Antibody Fv variants against PqqA binding protein

The target was bacterial PqqA binding protein, whose residues carry no prefix: MAERLTMEDVPALARHFRLQWEEAQQAWVLLYPEGMVRLSPSAAEIMRRVNGATSVGGIMEELERAFPGADLRPDVMAFLEVAYERGWIRKKGG

The starting Fv, numbered sequentially along its heavy (H:) and light (L:) chains, was: VH: EVQLVQSGAEVKKPGASVKVSCKASGYLFLFLFTHWVRQAPGQGLEWIGGISPLDGFKKYRRKFQGRVTMTADTSTSTVYMELSSLRSEDTAVYYCTRPDGPDDDALLHYWGQGTLVTVSS VL: DVQVTQSPSSLSASVGDRVTITCRSSQSISDGYGGNDLSWYLHKPGKAPQLLIYGASNRASGVPDRFSGSGSGTDFTLTISSLQPEDFATYYCLQDFYYPLTFGQGTKVEIK

All structures and binding effects described here were computed, and only experiments could confirm them.

The first variant combined L:Y33F and L:D37Y in CDR-L1. L:Y33 had rested against target residues L31, G35 and M36, while L:D37 had formed a salt bridge with R38. Predicted binding was stronger, and this variant became the parent, the design on which further edits were made. L:F33 kept the same contacts without a hydroxyl, and L:Y37 lay against R38. An aromatic ring may suit an arginine already paired with L:D96, though neither edit was tested alone.

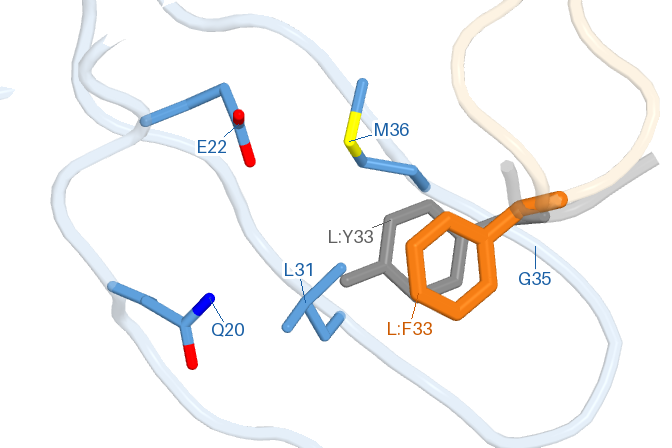
L:Y33F near Q20, E22, L31, G35 and M36, with the old side chain gray, the new one orange and target residues blue. In every panel, a dashed line is a polar contact in that particular model; only those that persist from model to model count as bonds in the text.

L:G32R placed an arginine at a CDR-L1 position that had no consistent contact with the target. Computed binding was about the same, so the parent stayed. The arginine formed a salt bridge with E22, and L:F33 reached E34. The cost of desolvating and ordering a long, charged side chain may have offset those gains.

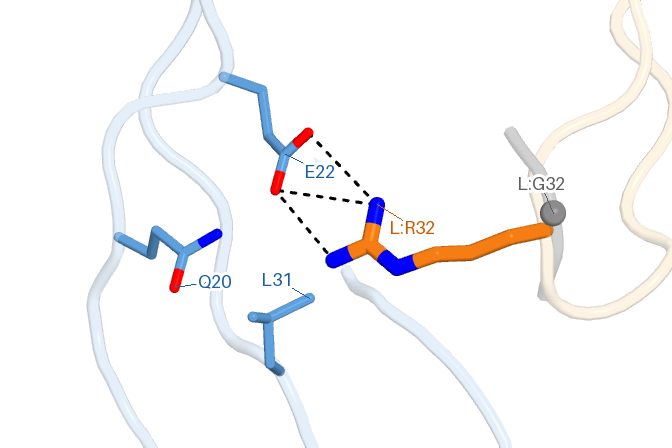
L:G32R with target residues Q20, E22 and L31.

Next, H:L54H in CDR-H2 was paired with L:F33T. The leucine had touched S42 and F67, and the phenylalanine had covered L31, G35 and M36. Predicted binding was far weaker, and both edits were dropped. The complex could not be modelled reliably. Making two hydrophobic contacts more polar at once was a plausible cause, but their shares could not be separated.

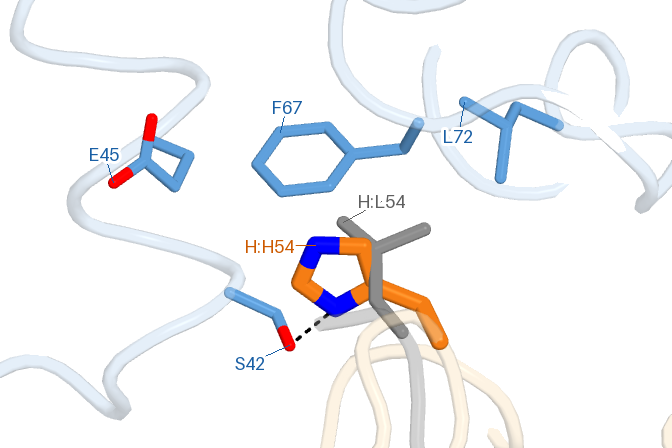
H:L54H with target residues S42, E45, F67 and L72.

H:D105R reversed the charge of a CDR-H3 residue that only grazed R38. This left computed binding essentially unchanged, and the parent was kept. The arginine found no lasting partner, suggesting that the position contributed little with either charge.

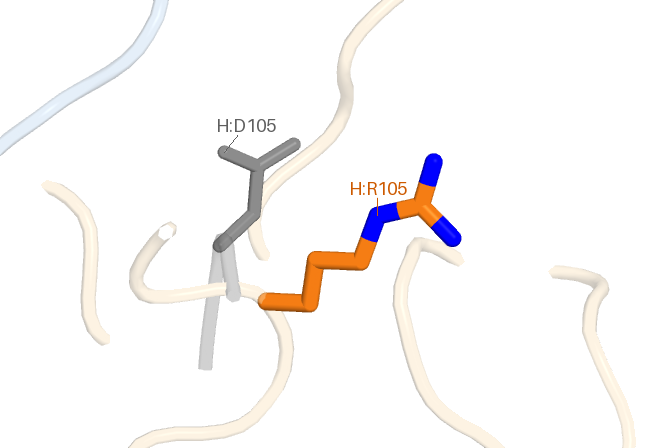
H:D105R, with no target residue near enough to be drawn.

In CDR-H1, H:F33M replaced a ring that sat against P41. Computed binding went up, and the edit was carried forward. The methionine still touched P41, while H:D55 gained a hydrogen bond to S42 and H:K59 both packed against and hydrogen-bonded to Q26. A slimmer, more flexible side chain may have let neighboring CDR-H2 settle more closely onto the target.

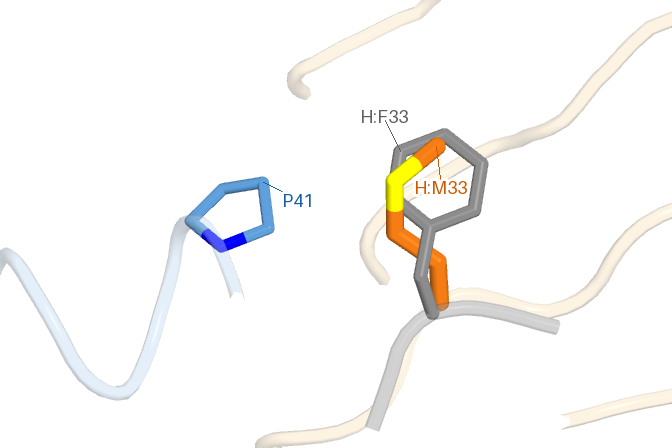
H:F33M beside target residue P41.

H:S52Y changed a CDR-H2 serine that contacted P41 and hydrogen-bonded to S42. Predicted binding became much weaker, and the serine was retained. The tyrosine lay against S40 and P41 without the hydrogen bond. Although H:L28 gained contact with A78, H:M33 and H:D55 both lost P41, and H:D55 also lost its bond to S42. The ring was probably too large for this closely fitted spot at the start of a target helix.

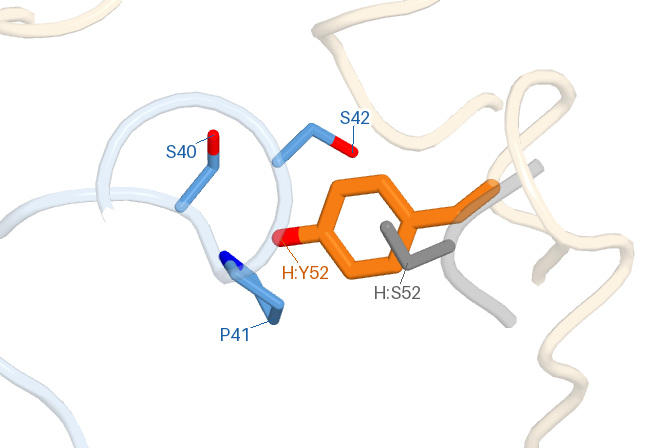
H:S52Y with target residues S40, P41 and S42.

H:F31N and H:F57Y were made together. In CDR-H1, H:F31 had packed against S42, I46, D75 and V76, with its backbone hydrogen-bonded to S40; in CDR-H2, H:F57 had touched P41. Computed binding went down sharply, and the pair was discarded. No dependable binding arrangement emerged. Putting a polar amide against a partly hydrophobic surface could explain the loss, although the added hydroxyl at H:57 could also have contributed.

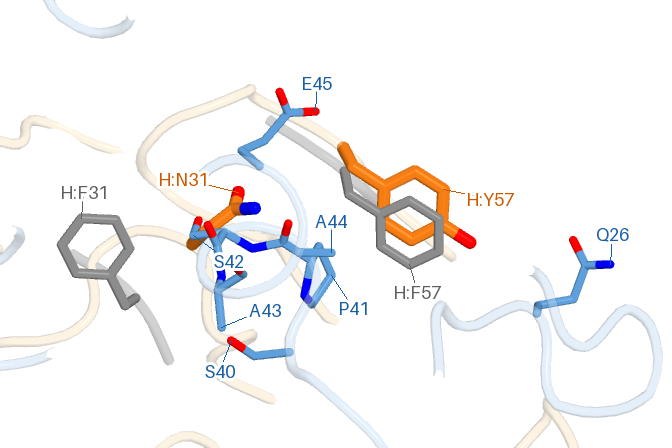
H:F31N and H:F57Y overlaid on the parent's pose, with Q26, S40, P41, S42, A43, A44 and E45.

H:L30T shortened a CDR-H1 residue that leaned on L72 and D75 and bonded through its backbone to S42. The result was far weaker predicted binding, so the parent stood. Threonine only brushed L72, and the losses spread to the contacts of H:M33 with P41 and H:L107 with R38, as well as the H:K59 hydrogen bond to Q26. Leucine's nonpolar reach seemed to help seat more than its own loop.

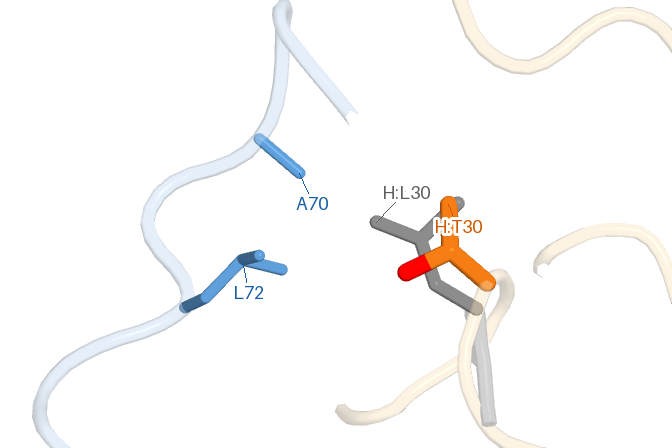
H:L30T near A70 and L72, with the parent overlaid on the new pose.

The next variant joined H:P102Y in CDR-H3 with L:Y37F. The proline had touched F79 and shared a backbone-to-backbone hydrogen bond with S40, while L:Y37 had rested on R38. Predicted binding was weaker, and neither edit was kept. H:Y102 preserved the proline's contacts and added hydrogen bonds to S40 and the D75 backbone, and L:F37 touched both M36 and R38. Elsewhere, H:L30 traded packing on D75 for A70, L:F33 traded L31 for E34, and H:D55 lost its bond to S42. These shifts may have cost more than the new bonds supplied.

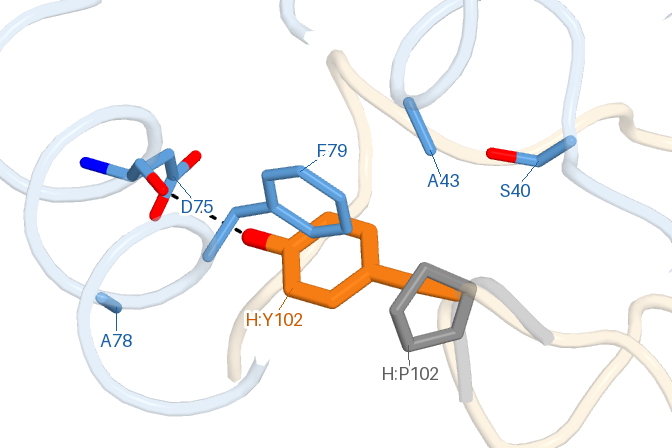
H:P102Y with target residues S40, A43, D75, A78 and F79.

H:P102Y was then combined with H:K59E, changing both the proline beside S40 and F79 and the CDR-H2 lysine bonded to Q26. Computed binding fell a long way, leaving the parent in place. The glutamate had no stable contact, and the tyrosine touched A43 and F79 without bonding to S40. The H:D55 bond to S42 disappeared, as did the contacts of H:L107 with R38 and L:F97 with A24. The shared tyrosine was a suspect in both variants, but its effect was not isolated.

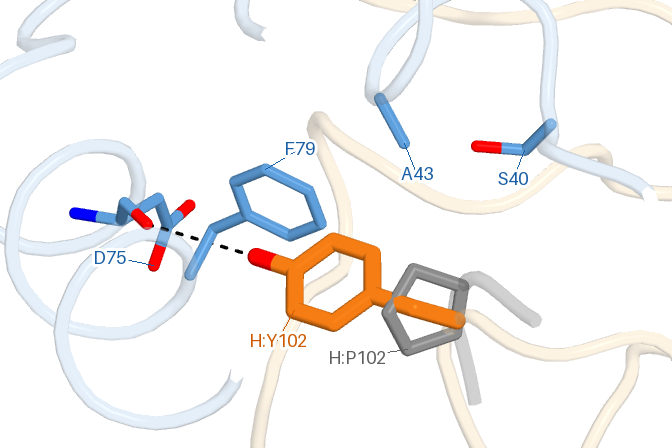
H:P102Y with target residues S40, A43, D75 and F79.

H:Y27F removed the hydroxyl from a CDR-H1 tyrosine that lay against A78 and V82 and hydrogen-bonded to the A78 backbone. Predicted binding held level, and the edit was not adopted. Phenylalanine kept only the packing on A78, while the H:L28 backbone gained a bond to D75. Either the lost contacts were worth little or the new bond compensated for them.

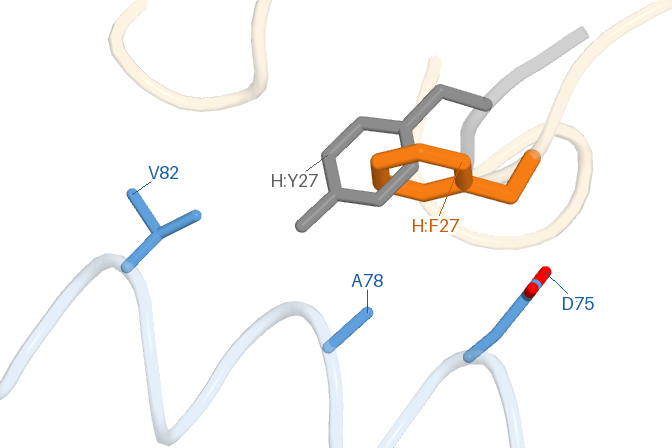
H:Y27F with target residues D75, A78 and V82.

H:P102W, made alone, again replaced the proline that touched F79 and bonded to S40. Computed binding went down, and proline remained. Tryptophan spread across A43, F79, V82 and W88, but the backbone bond to S40 was lost, along with the contact between L:F97 and A24. Taken with the tyrosine variants, this suggested that proline's compact shape and constrained backbone served the loop better than extra aromatic surface.

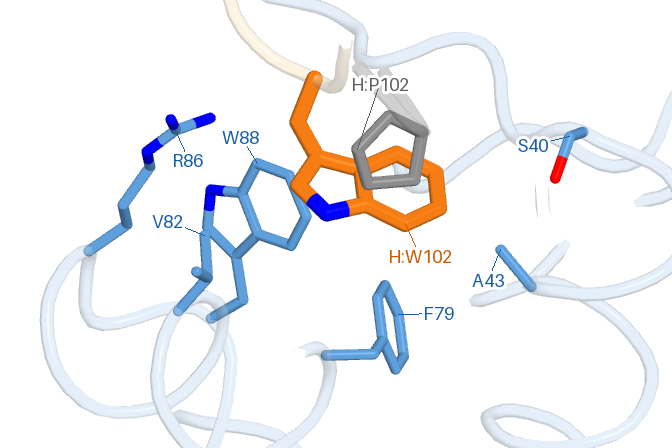
H:P102W with target residues S40, A43, F79, V82, R86 and W88.

H:P102S changed the same proline, this time alongside L:F97S in CDR-L3, where the ring had contacted A24 and Q25. Predicted binding was much weaker, and the variant was set aside. Its placement on the target was too uncertain to assign contacts. A looser CDR-H3, the loss of light-chain packing, or both might have been responsible.

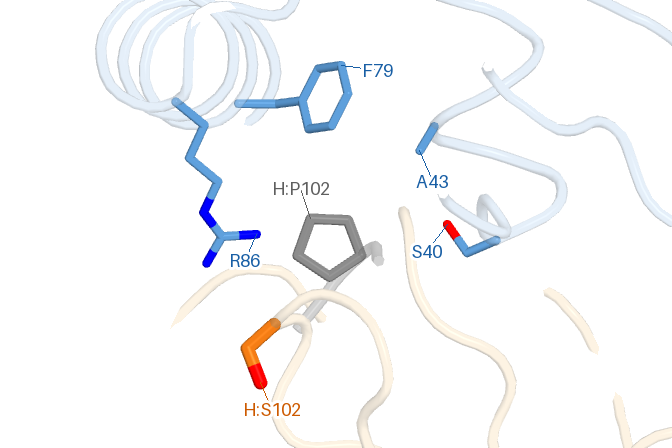
H:P102S overlaid on the parent's pose, with S40, A43, F79 and R86.

H:D103M removed the charge from a CDR-H3 residue that formed a salt bridge with R86 and touched W88. With this edit computed binding dropped, so the aspartate stayed. Methionine packed against V37, R86 and W88. H:D105 gained a salt bridge to R38 and contact with S40, and H:L28 reached A78, but H:K59 left Q26 and H:L107 left R38. The new contacts apparently did not make up for those losses and the missing charge pair with R86.

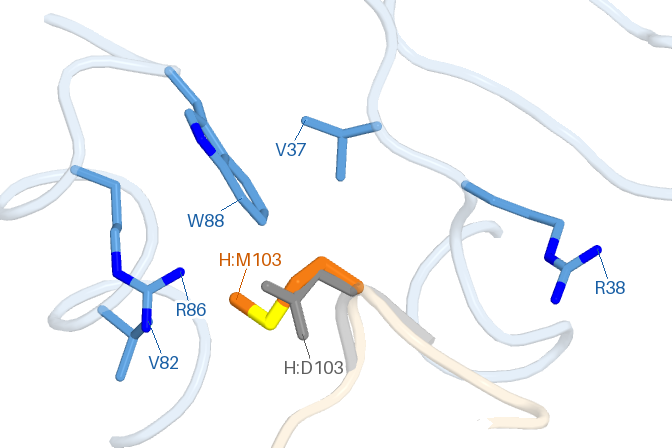
H:D103M with target residues V37, R38, V82, R86 and W88.

H:F31V put a smaller hydrophobic residue in place of the ring that contacted S42, I46, D75 and V76. Predicted binding was stronger, making this variant the new parent. Valine kept the position's backbone bond to S40 and packed against A43, D75 and F79. H:L28 reached A78, the H:F29 backbone bonded to D75, and H:L54 met I46, although H:K59 lost Q26. Less bulk probably let the surrounding loops fit better, and valine, unlike the earlier asparagine, kept the position nonpolar.

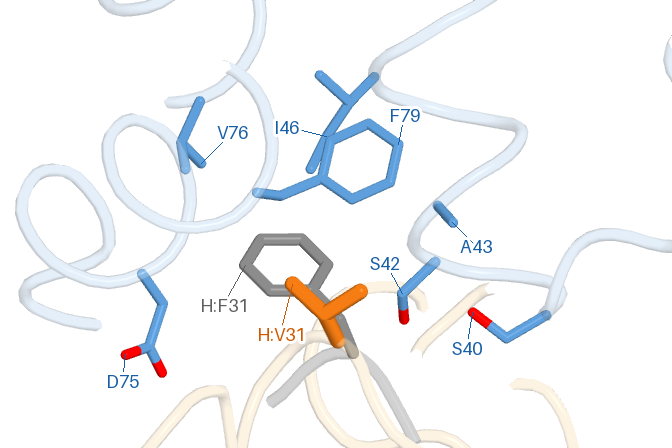
H:F31V with target residues S40, S42, A43, I46, D75, V76 and F79.

Two CDR-H2 edits followed, H:L54S and H:F57L. The leucine had by now been touching S42, I46, F67 and L72, and the phenylalanine had rested on P41. Computed binding went down steeply, and neither was carried forward. No trustworthy model of the complex resulted. As with the earlier histidine, a polar residue at H:54 may have suited this hydrophobic patch poorly, but in both cases a second edit clouded the reading.

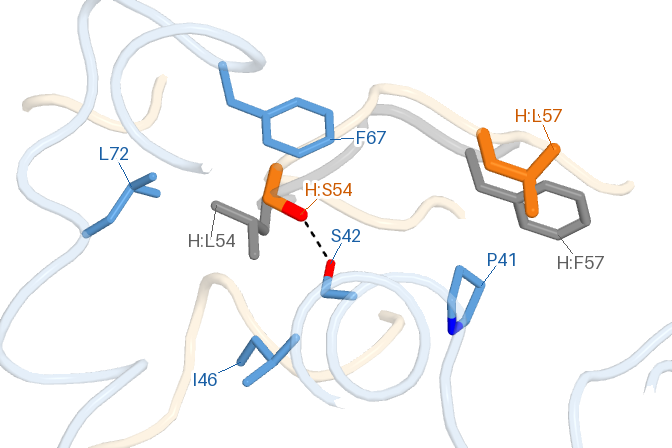
H:L54S and H:F57L with target residues P41, S42, I46, F67 and L72.

L:Y37W enlarged the CDR-L1 ring lying against R38. There was no appreciable change in predicted binding, and tyrosine was retained. Tryptophan touched M36 as well as R38, H:Y27 met A78, and the H:D55 backbone bonded to S42. In exchange, H:V31 lost D75, H:M33 lost P41, and H:P102 lost its bond to S40. The gains and losses appeared to balance.

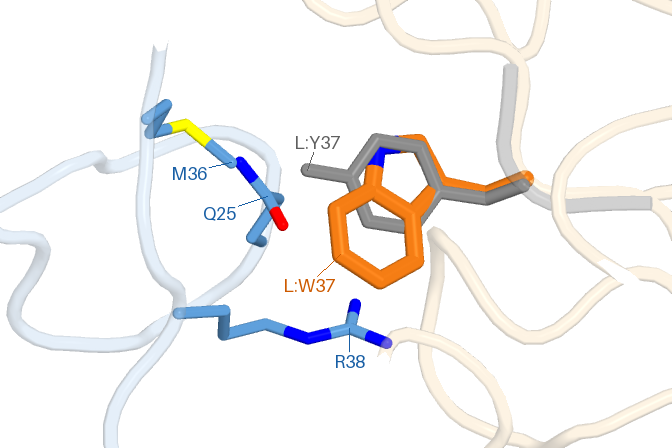
L:Y37W with target residues Q25, M36 and R38.

L:Y98Q replaced a CDR-L3 tyrosine that rested on A24. Computed binding stayed close to that of the parent, which was kept. Glutamine hydrogen-bonded to the A24 backbone and L:Y37 reached Q25, while H:P102 lost its bond to S40 and H:D104 lost its backbone bond and packing with R38. The position seemed to accept either a ring or a polar contact.

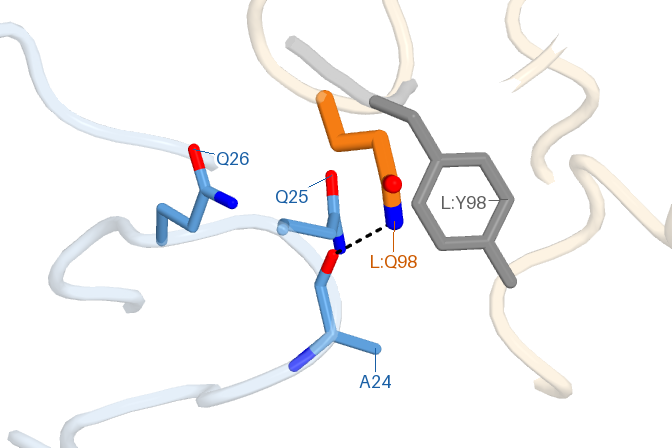
L:Y98Q with target residues A24, Q25 and Q26.

The best design was the H:F31V variant, which also carried L:Y33F, L:D37Y and H:F33M. Its predicted binding was far stronger than that of the starting Fv, and its interface was modelled with confidence.

Its sequence was: VH: EVQLVQSGAEVKKPGASVKVSCKASGYLFLVLMTHWVRQAPGQGLEWIGGISPLDGFKKYRRKFQGRVTMTADTSTSTVYMELSSLRSEDTAVYYCTRPDGPDDDALLHYWGQGTLVTVSS VL: DVQVTQSPSSLSASVGDRVTITCRSSQSISDGFGGNYLSWYLHKPGKAPQLLIYGASNRASGVPDRFSGSGSGTDFTLTISSLQPEDFATYYCLQDFYYPLTFGQGTKVEIK

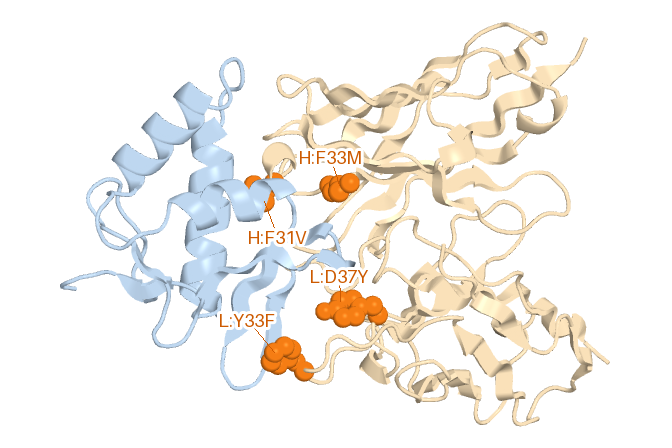
The whole final complex, with the target pale blue, the binder pale orange and the side chains that differ from the start as orange spheres.

Overall, the predictions favored nonpolar side chains of modest size against the target's helices: H:L30 on L72 and D75, H:V31 on A43, D75 and F79, and H:M33 on P41. At H:31 and H:33, these did better than phenylalanine. H:L54 on I46, F67 and L72, and H:F57 on P41, also looked worth preserving, though they were changed only in paired edits. Beside P41 and S42, the models preferred a small hydrogen-bonding serine at H:52. In CDR-H3, they favored proline at H:102, next to S40 and F79, and an acidic residue at H:103, opposite R86.

On the light chain, the favored arrangement placed L:F33 over L31, G35 and M36, and L:F97 against A24 and Q25. R38 was met by the charge of L:D96 and by an aromatic ring at L:37, where tyrosine and tryptophan performed alike. The edits tried at H:27, H:105, L:32 and L:98 made little computed difference.

The predictions argued against large rings at H:52 or H:102, a short polar residue at H:30, and removing the charge at H:103. Less directly, they disfavored polar replacements at the other main hydrophobic contacts. An added salt bridge or broader packing did not reliably strengthen predicted binding, and the favored designs kept the heavy-chain loops seated around S40, P41 and S42.